Engineer: The target is a disease resistance protein from Morus notabilis.

Target sequence: MPCLHSLKITKCHNLEKLPDFLQMTPLQNLSIKKSKILQRNVRKGTGKEWYKIFHVPNIQINKKYVQKNGVWIQKDESDDGETSSSE

Starting minibinder: MLTKKEQKAFDAADFVHRNMFRANGYTVLLLSVEAFEGKREIIFIIEYQVAPNIIKEVISTVKFRSDGTIDSISFEEVN

In silico complex, binder last:
């Protein structure tokens, strides 16, 4: 199993899932850009792929950290989200 | 030609590449090495089949450490 430190995925519009081996990989940095389906599926709380990456200390989506140094960052608000008309 | 460390890195990269697309049910049709730089970097061209008549191309850049382990991998789909 590769000892992968960093993984970056850009413009991969057809990717919906991440490989299962990531759960057991000591990945330190994950960056996903311009990959809407995958971005949705890796969201904490709602994304079905989150369980594969929650151990990754640094996660960026479209250049913004959603997890930094192991600490999840509420990217848009935890709740300004209720006003952002998500509804 | 390839050192044992380089062969190990190549095999590990191949594993990651094929599993990335296999996780999505996609078939990898072509995996080729396009460029090798003296900076421990290998550039791969990957073609994968999304559907019977839809094939996509991805450029993958793999950087590896001096001990031959993989440090980073990036994927960027070519339009």
């Amino acid at each position: 199993m590769p000892c992968l430190h960093s993984l970056k995925i850009t413009k991969c519009h057809n990717l919906e899932k991440l490989p299962d081996f990531l759960q057991m990989t000591p990945l330190q940095n994950l960056s996903i850009k311009k990959s809407k389906i995958l971005q949705r599926n890796v969201r904490k709380g709602t994304g079905k792929e989150w369980y594969k990456i929650f151990h990754v200390p640094n996660i960026q989506i479209n250049k913004k950290y959603v997890q930094k140094n192991g600490v999840w960052i509420q990217k848009d608000e935890s709740d300004d989200g209720e006003t952002s008309s998500s509804e | 030609m390839l050192t044992k460390k380089e062969q190990k890195a190549f095999d590990a990269a191949d594993f990651v590449h094929r599993n990335m697309f296999r996780a999505n049910g996609y078939t990898v049709l072509l995996l080729s090495v396009e460029a090798f730089e003296g900076k421990r970097e290998i550039i791969f061209i990957i073609e994968y089949q999304v559907a019977p008549n839809i094939i996509k191309e991805v450029i993958s850049t793999v950087k590896f450490r001096s001990d031959g382990t993989i440090d980073s991998i990036s994927f960027e789909e070519v339009n």

Analyst: All structures and binding outcomes here are computed, not measured.

Engineer: The binder's Val50, on its second strand, rests against target Asn14. Is Val50→Thr likely to strengthen binding?

Analyst: No, it is probably neutral. Threonine has nearly the shape of valine and still meets Asn14, so this spot seems to tolerate a hydroxyl without profiting from it. The starting design remains the incumbent, the best so far, on which each variant is built.

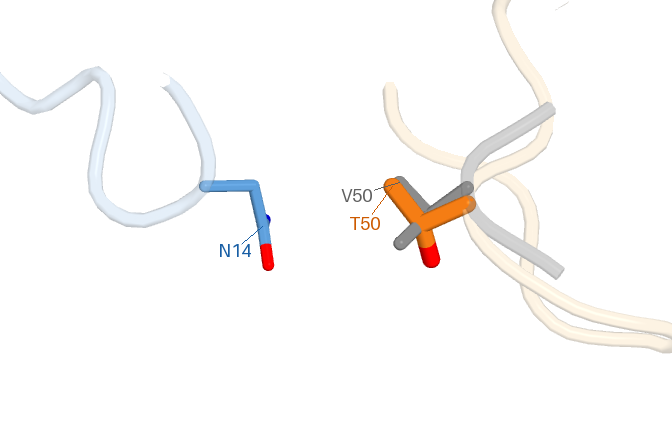
Val50→Thr beside target Asn14, with the old side chain gray, the new one orange and target residues blue. These views use one predicted model apiece and draw its polar contacts as dashes; the text follows the consensus of the predictions, so the two can differ.

Engineer: Binder Glu77, on the fourth strand, makes a backbone hydrogen bond with target Thr10 and lies against Lys11 and Cys12. What's the likely effect of Glu77→His?

Analyst: Likely a loss in binding, so glutamate stays. Histidine keeps those contacts, but the neighboring binder Glu76 loses its salt bridge to target Lys11. The ring may unsettle that pairing.

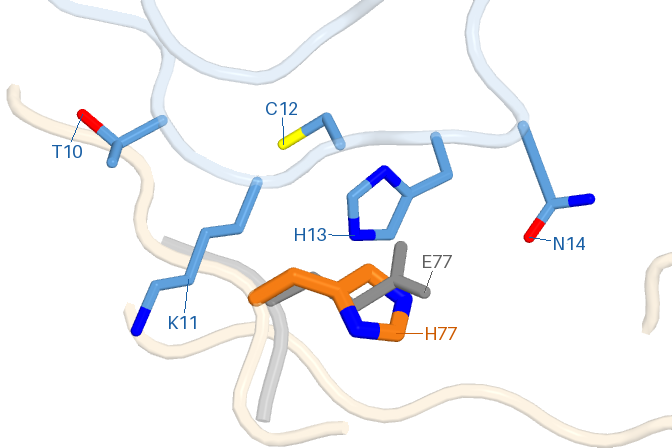
Glu77→His with target residues Thr10 through Asn14.

Engineer: Binder Asn24, on the first helix, touches target Leu15 and Lys17 and hydrogen-bonds to the backbone of Glu16 and Lys17. Ser72, on the fourth strand, touches target Ser6. Do Asn24→His, Ser72→Glu and Glu77→Gln together give better affinity than the incumbent has?

Analyst: No, predicted affinity is about equal, and none is kept. His24 has no stable contact, while Glu72 gains a hydrogen bond to target Ser6 and a salt bridge to Lys8. Gln77 keeps the backbone bond but leaves target Lys11. Gains and losses may cancel.

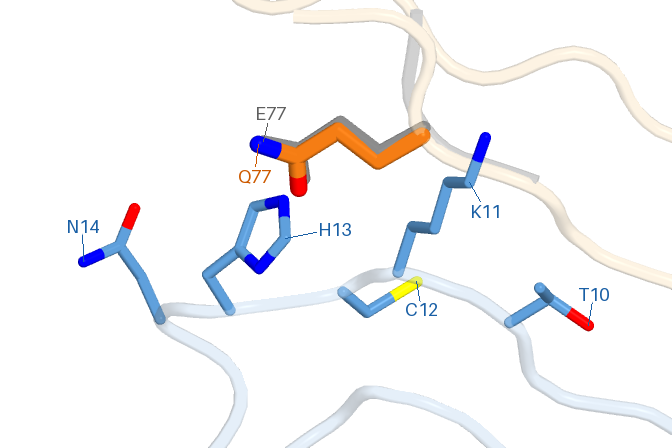
Glu77→Gln with target residues Thr10 through Asn14.

Engineer: Binder Ala23, on the first helix, only grazes target Lys17, Leu18 and Pro19. Is Ala23→Leu a gain or a loss?

Analyst: Seemingly a loss in predicted binding, so alanine stays. Leucine does settle against target Lys17, but its bulk may keep the helix from sitting comfortably on this loop.

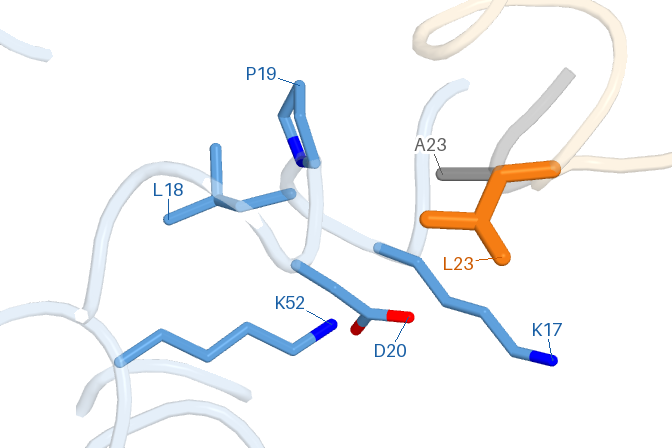
Ala23→Leu near target Lys17, Leu18, Pro19, Asp20 and Lys52.

Engineer: Back at binder Glu77, beside target Thr10, Lys11 and Cys12, would you expect Glu77→Trp to loosen the hold?

Analyst: Yes, the predicted hold loosens greatly, and the variant is dropped. Tryptophan keeps the old contacts and reaches target His13 and Asn14, while binder Val50 loses Asn14. Taken with histidine, this suggests that rings here disturb neighboring interactions, even when they touch more of the target.

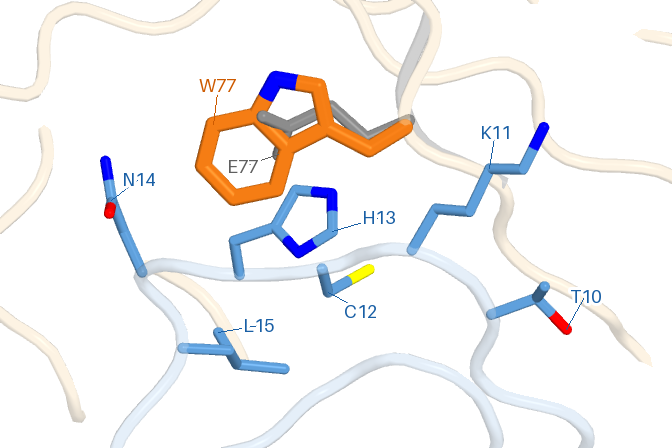
Glu77→Trp with target residues Thr10 through Leu15.

Engineer: On the binder's fourth strand, Ile73 touches target Leu4 and pairs with the backbone of Ser6 and Lys8, while Glu76 touches Thr10 and salt-bridges Lys11. Are Ile73→Phe and Glu76→Ala, plus Val50→Ile beside target Asn14, likely to strengthen binding?

Analyst: No, they probably weaken it greatly, and all are discarded. Ile50 still meets Asn14, and Phe73 adds target Leu7, but Ala76 cannot form the salt bridge and scarcely reaches Thr10. The missing charge or a crowded ring could be responsible; this variant cannot separate them.

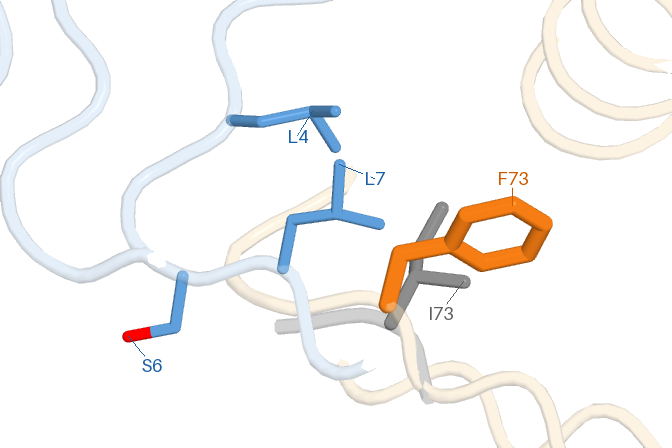
Ile73→Phe near target Leu4, Ser6 and Leu7.

Engineer: What's the likely effect of Asn24→Met, at the binder residue that hydrogen-bonds to the backbone of target Glu16 and Lys17?

Analyst: Likely no real change in binding, so asparagine stays. Methionine gives up those bonds and lies across target Leu15, Lys17, Leu18 and Pro19, while binder Phe15 and Val16 lose target Phe21. The new nonpolar packing may just repay what is lost.

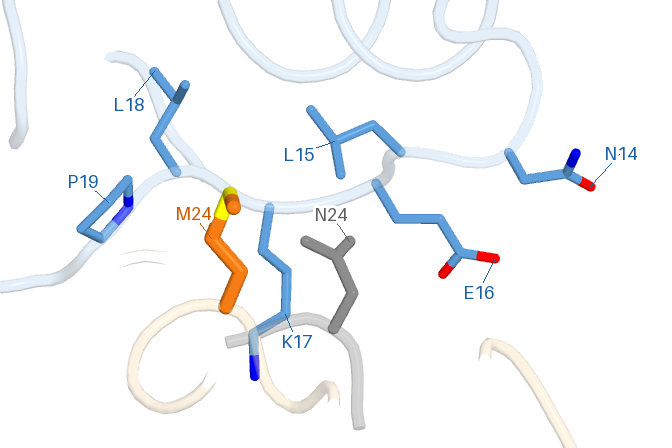
Asn24→Met with target residues Asn14 through Pro19.

Engineer: On the binder's fourth strand, Asp71 pairs with the backbone of target His5 and Ser6. Phe75 pairs with Lys8 and Thr10 and leans on Leu7. Do Asp71→Ser and Phe75→Lys, with Ala23→Leu on the helix, improve affinity?

Analyst: No, predicted affinity is far poorer, and the incumbent stands. No reliable binding arrangement emerges, so there are no contacts to interpret. A charge beside target Leu7 could be costly, but Leu23 is already unfavorable alone, and the blame cannot be divided.

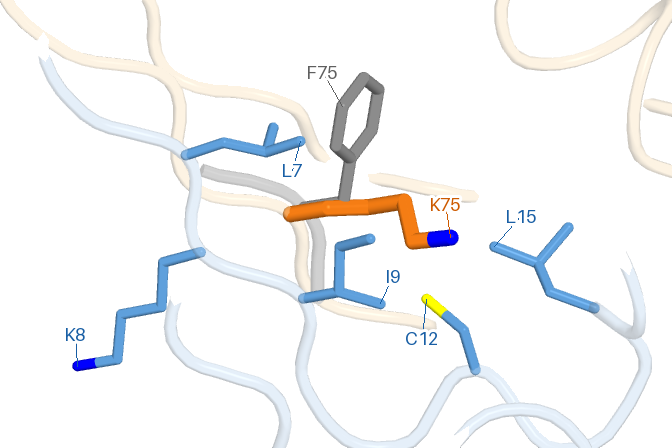
Phe75→Lys, laid onto the earlier design's pose, near target Leu7, Lys8, Ile9, Cys12 and Leu15.

Engineer: Binder Met20, on the first helix, nestles against target Ile9, Leu15 and Pro19. Is Met20→Phe a gain or a loss?

Analyst: Seemingly neither; predicted binding is a wash, and methionine stays. The ring keeps those partners and adds target Leu7, but binder Phe15 loses target Pro2 and Phe21. This hydrophobic patch appears to accept either side chain.

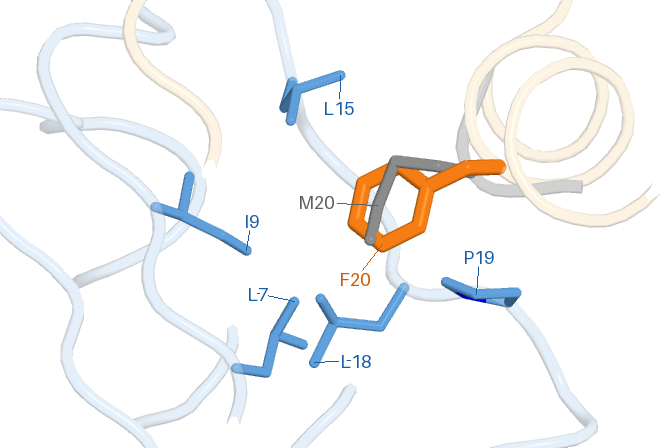
Met20→Phe among target Leu7, Ile9, Leu15, Leu18 and Pro19.

Engineer: Binder Tyr26, in a loop, touches target Asn14 and hydrogen-bonds to its backbone. Lys56, on the third strand, only brushes Asn14. Would you expect Tyr26→Phe and Lys56→Gln, with Asn24→Phe beside target Glu16 and Lys17, to loosen the hold?

Analyst: Yes, it is predicted to loosen, so none carries forward. Phe24 spreads from target Leu15 to Pro19, Phe26 touches Asn14 and Leu15, and Gln56 stays marginal. Neither ring can hydrogen-bond to the target backbone, and binder Phe15 and Val16 lose target Phe21. Together those losses may outweigh the added packing.

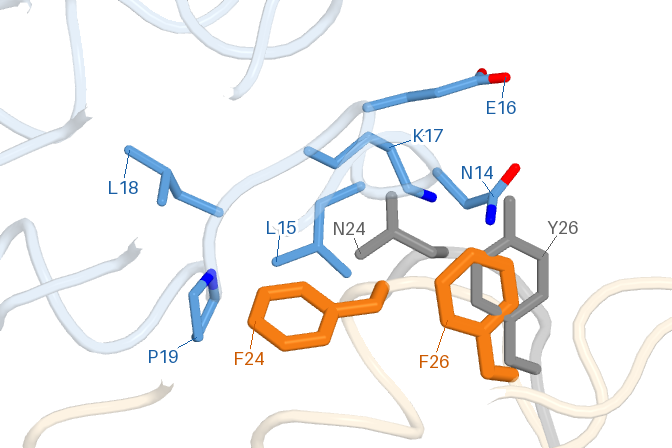
Asn24→Phe and Tyr26→Phe with target residues Asn14 through Pro19.

Engineer: Binder Tyr48, on the second strand, makes only glancing contact with target Asn14. Is Tyr48→His likely to strengthen binding?

Analyst: No, it probably weakens it, and tyrosine stays. Histidine has no lasting target contact, and binder Phe15 and Val16 lose target Pro2. The longer tyrosine may help position the binder, though its faint contact explains little.

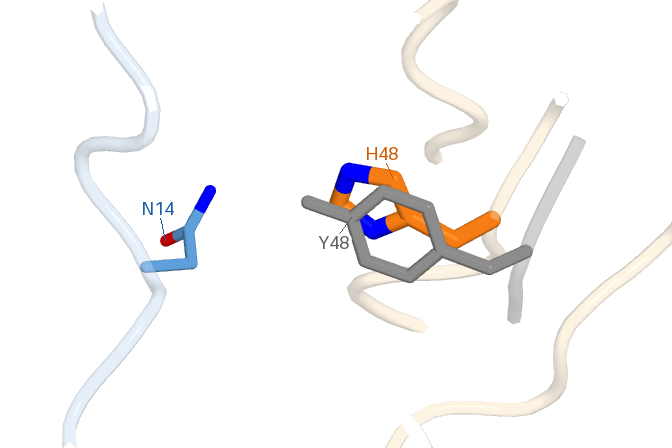
Tyr48→His near target Asn14.

Engineer: What's the likely effect of Ile73→Val, where the binder touches target Leu4 and pairs with Ser6 and Lys8?

Analyst: Likely a gain in binding, and this variant becomes the incumbent. Valine keeps the same contacts, so they don't explain the gain. It retains the branched shape that suits a strand, and its smaller size may let the paired strands fit more easily.

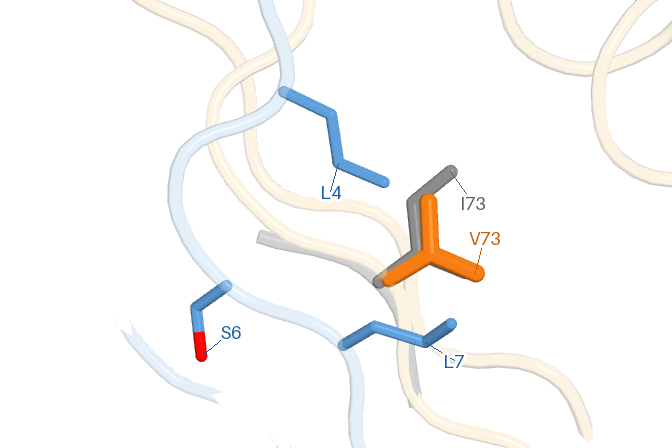
Ile73→Val near target Leu4, Ser6 and Leu7.

Engineer: Binder Asp71 pairs with the backbone of target His5 and Ser6. Does Asp71→Thr give better affinity than the Val73 incumbent has?

Analyst: Yes, better predicted affinity, so Thr71 joins Val73. The pairing persists, and binder Ile70 now meets target Leu4, although binder Arg65 loses its hydrogen bond to target Cys3. Threonine generally favors strands more than aspartate does, which may steady this end of the pairing.

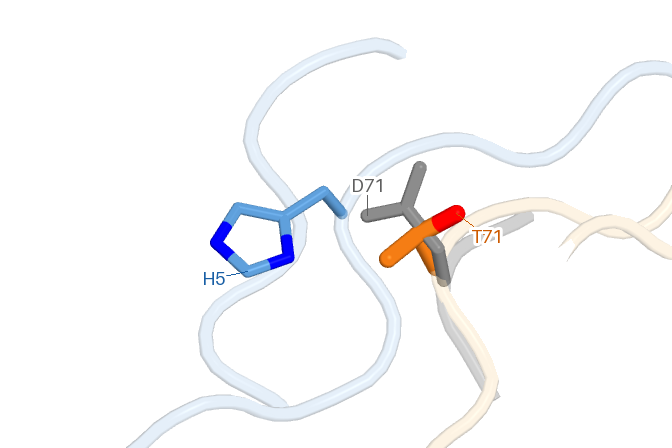
Asp71→Thr beside target His5.

Engineer: In this incumbent, binder Ala23 rests on target Pro19. Is Ala23→Leu a gain or a loss here?

Analyst: Seemingly a loss in predicted binding again, so alanine stays. Leucine touches target Lys17, Leu18 and Pro19, yet the extra contact does not pay. The same result in both backgrounds suggests this position suits a small side chain.

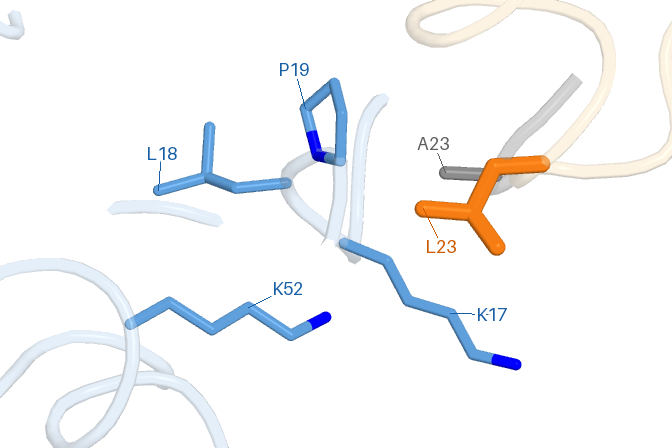
Ala23→Leu near target Lys17, Leu18, Pro19 and Lys52.

Engineer: Binder Leu29, on the first strand, and Thr69, in a loop, have no consistent target contact. Phe75 now leans on target Leu7 and Ile9 while pairing with Lys8 and Thr10. Would you expect Leu29→Arg, Thr69→Glu and Phe75→Leu to loosen the hold?

Analyst: No, it is predicted to tighten, and all three enter the incumbent. Arg29 stays off the interface, and Leu75 keeps the backbone bonds but loses the packing. Glu69 reaches target Pro2 and Cys3, while binder Val16 and Ile70 gain target Met1. Better engagement of the target's N-terminal end may be the reason, but no single substitution can take the credit.

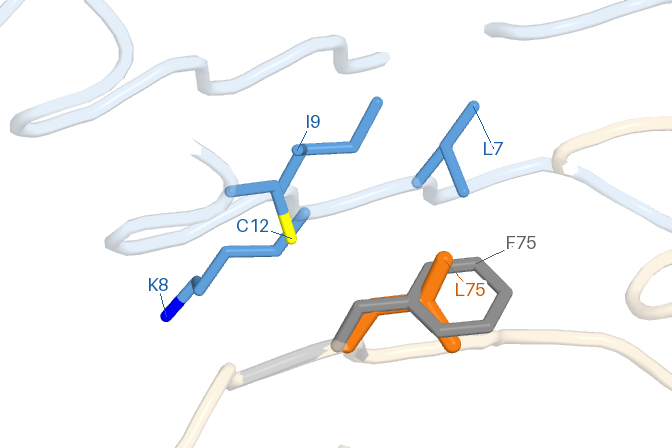
Phe75→Leu near target Leu7, Lys8, Ile9 and Cys12.

Engineer: With binder Glu69 against target Pro2 and Cys3, is Glu69→Asp likely to strengthen binding?

Analyst: No, it is probably neutral, and glutamate stays. The shorter aspartate keeps the charge and the Cys3 contact but no longer reaches Pro2, which suggests that contact contributes little.

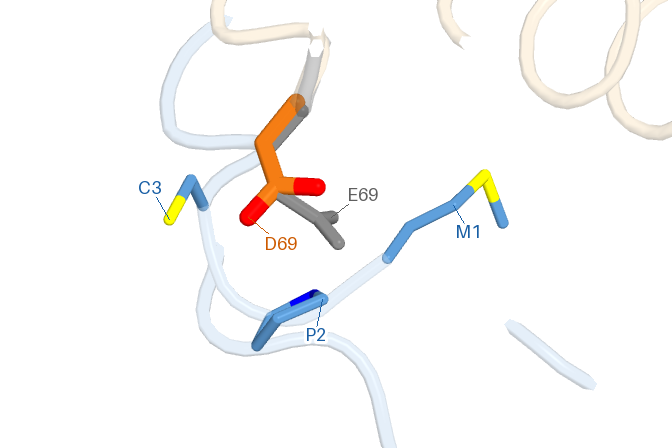
Glu69→Asp near target Met1, Pro2 and Cys3.

Engineer: Binder Phe15, on the first helix, touches target Met1 and Phe21. Tyr26 touches target Asn14, and Glu77 still lies by Lys11 and Cys12. What's the likely effect of Phe15→Trp, Tyr26→Arg and Glu77→Lys?

Analyst: Likely a loss in binding, so the incumbent stands. Trp15 keeps its partners, but Arg26 hardly reaches Asn14, and binder Val50 loses it too. Lys77 trades target Cys12 for His13 and puts a positive charge beside Lys11. Repulsion and poorer cover of Asn14 are both plausible causes.

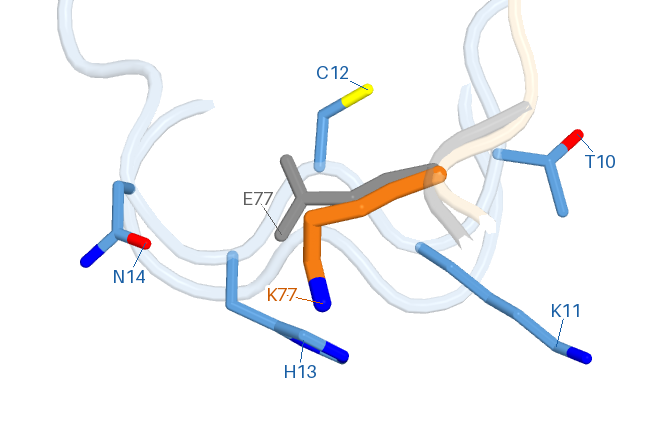
Glu77→Lys with target residues Thr10 through Asn14.

Engineer: Take binder Phe15 on target Met1 and Phe21, Asn24 bonded to the Glu16 and Lys17 backbone, and Tyr26 on Asn14. Do Phe15→Met, Asn24→Gly and Tyr26→Phe improve affinity?

Analyst: No, predicted affinity is poorer, and none is kept. Met15 holds target Met1 but loses Phe21, and Gly24 makes no stable contact. Phe26 still touches Asn14, but binder Tyr48 loses the packing and hydrogen bond it has there in the incumbent. These losses may add up, and glycine may also destabilize the helix.

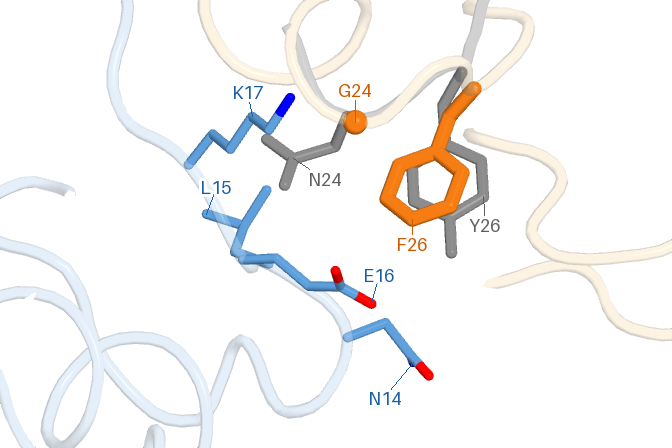
Asn24→Gly and Tyr26→Phe with target residues Asn14 through Lys17.

Engineer: Which design is best overall?

Analyst: The one carrying Leu29→Arg, Thr69→Glu, Asp71→Thr, Ile73→Val and Phe75→Leu. It is predicted to bind far better than the start, with a confidently modelled interface.

Its sequence: MLTKKEQKAFDAADFVHRNMFRANGYTVRLLSVEAFEGKREIIFIIEYQVAPNIIKEVISTVKFRSDGEITSVSLEEVN

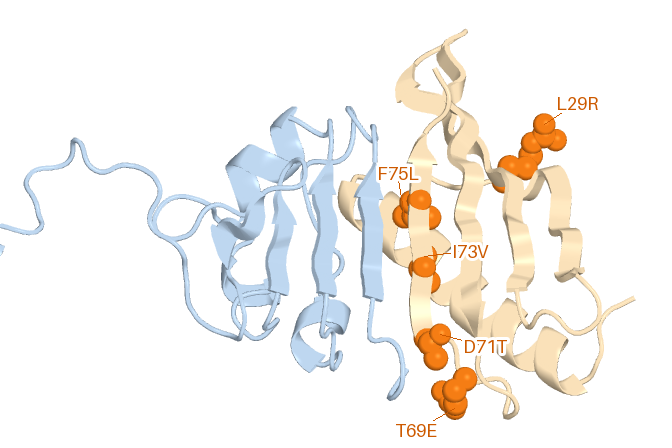
The final complex, with the target pale blue, the binder pale orange and side chains that differ from the start as orange spheres.

Engineer: What does this target want from a binder?

Analyst: The predictions favor a binder strand paired backbone to backbone with target Leu4 through Thr10, using compact, strand-friendly side chains at Thr71 and Val73. Leucine serves at binder position 75, and either acidic residue at 69, though their separate contributions are unresolved. At the strand's far end, the favored design keeps Glu76 bridged to target Lys11, with Glu77 beside it.

On the binder's helix, the predictions favor hydrophobic side chains: Phe15 and Val16 against target Met1 and Phe21, and methionine or phenylalanine at 20 against Leu7, Ile9, Leu15 and Pro19. Position 23 does best as the small alanine, while 24 can either hydrogen-bond through asparagine or pack through methionine. Around target Asn14, they favor keeping binder Tyr26 and Tyr48, with a small branched residue at 50.

They argue against leucine at binder position 23, histidine at 48 and rings at 77. Less certainly, since these come only in combinations, they disfavor a ring at 73, lysine at 75 or 77, and removing the charge at 76. Added bulk that merely touches more of this target brings no predicted gain.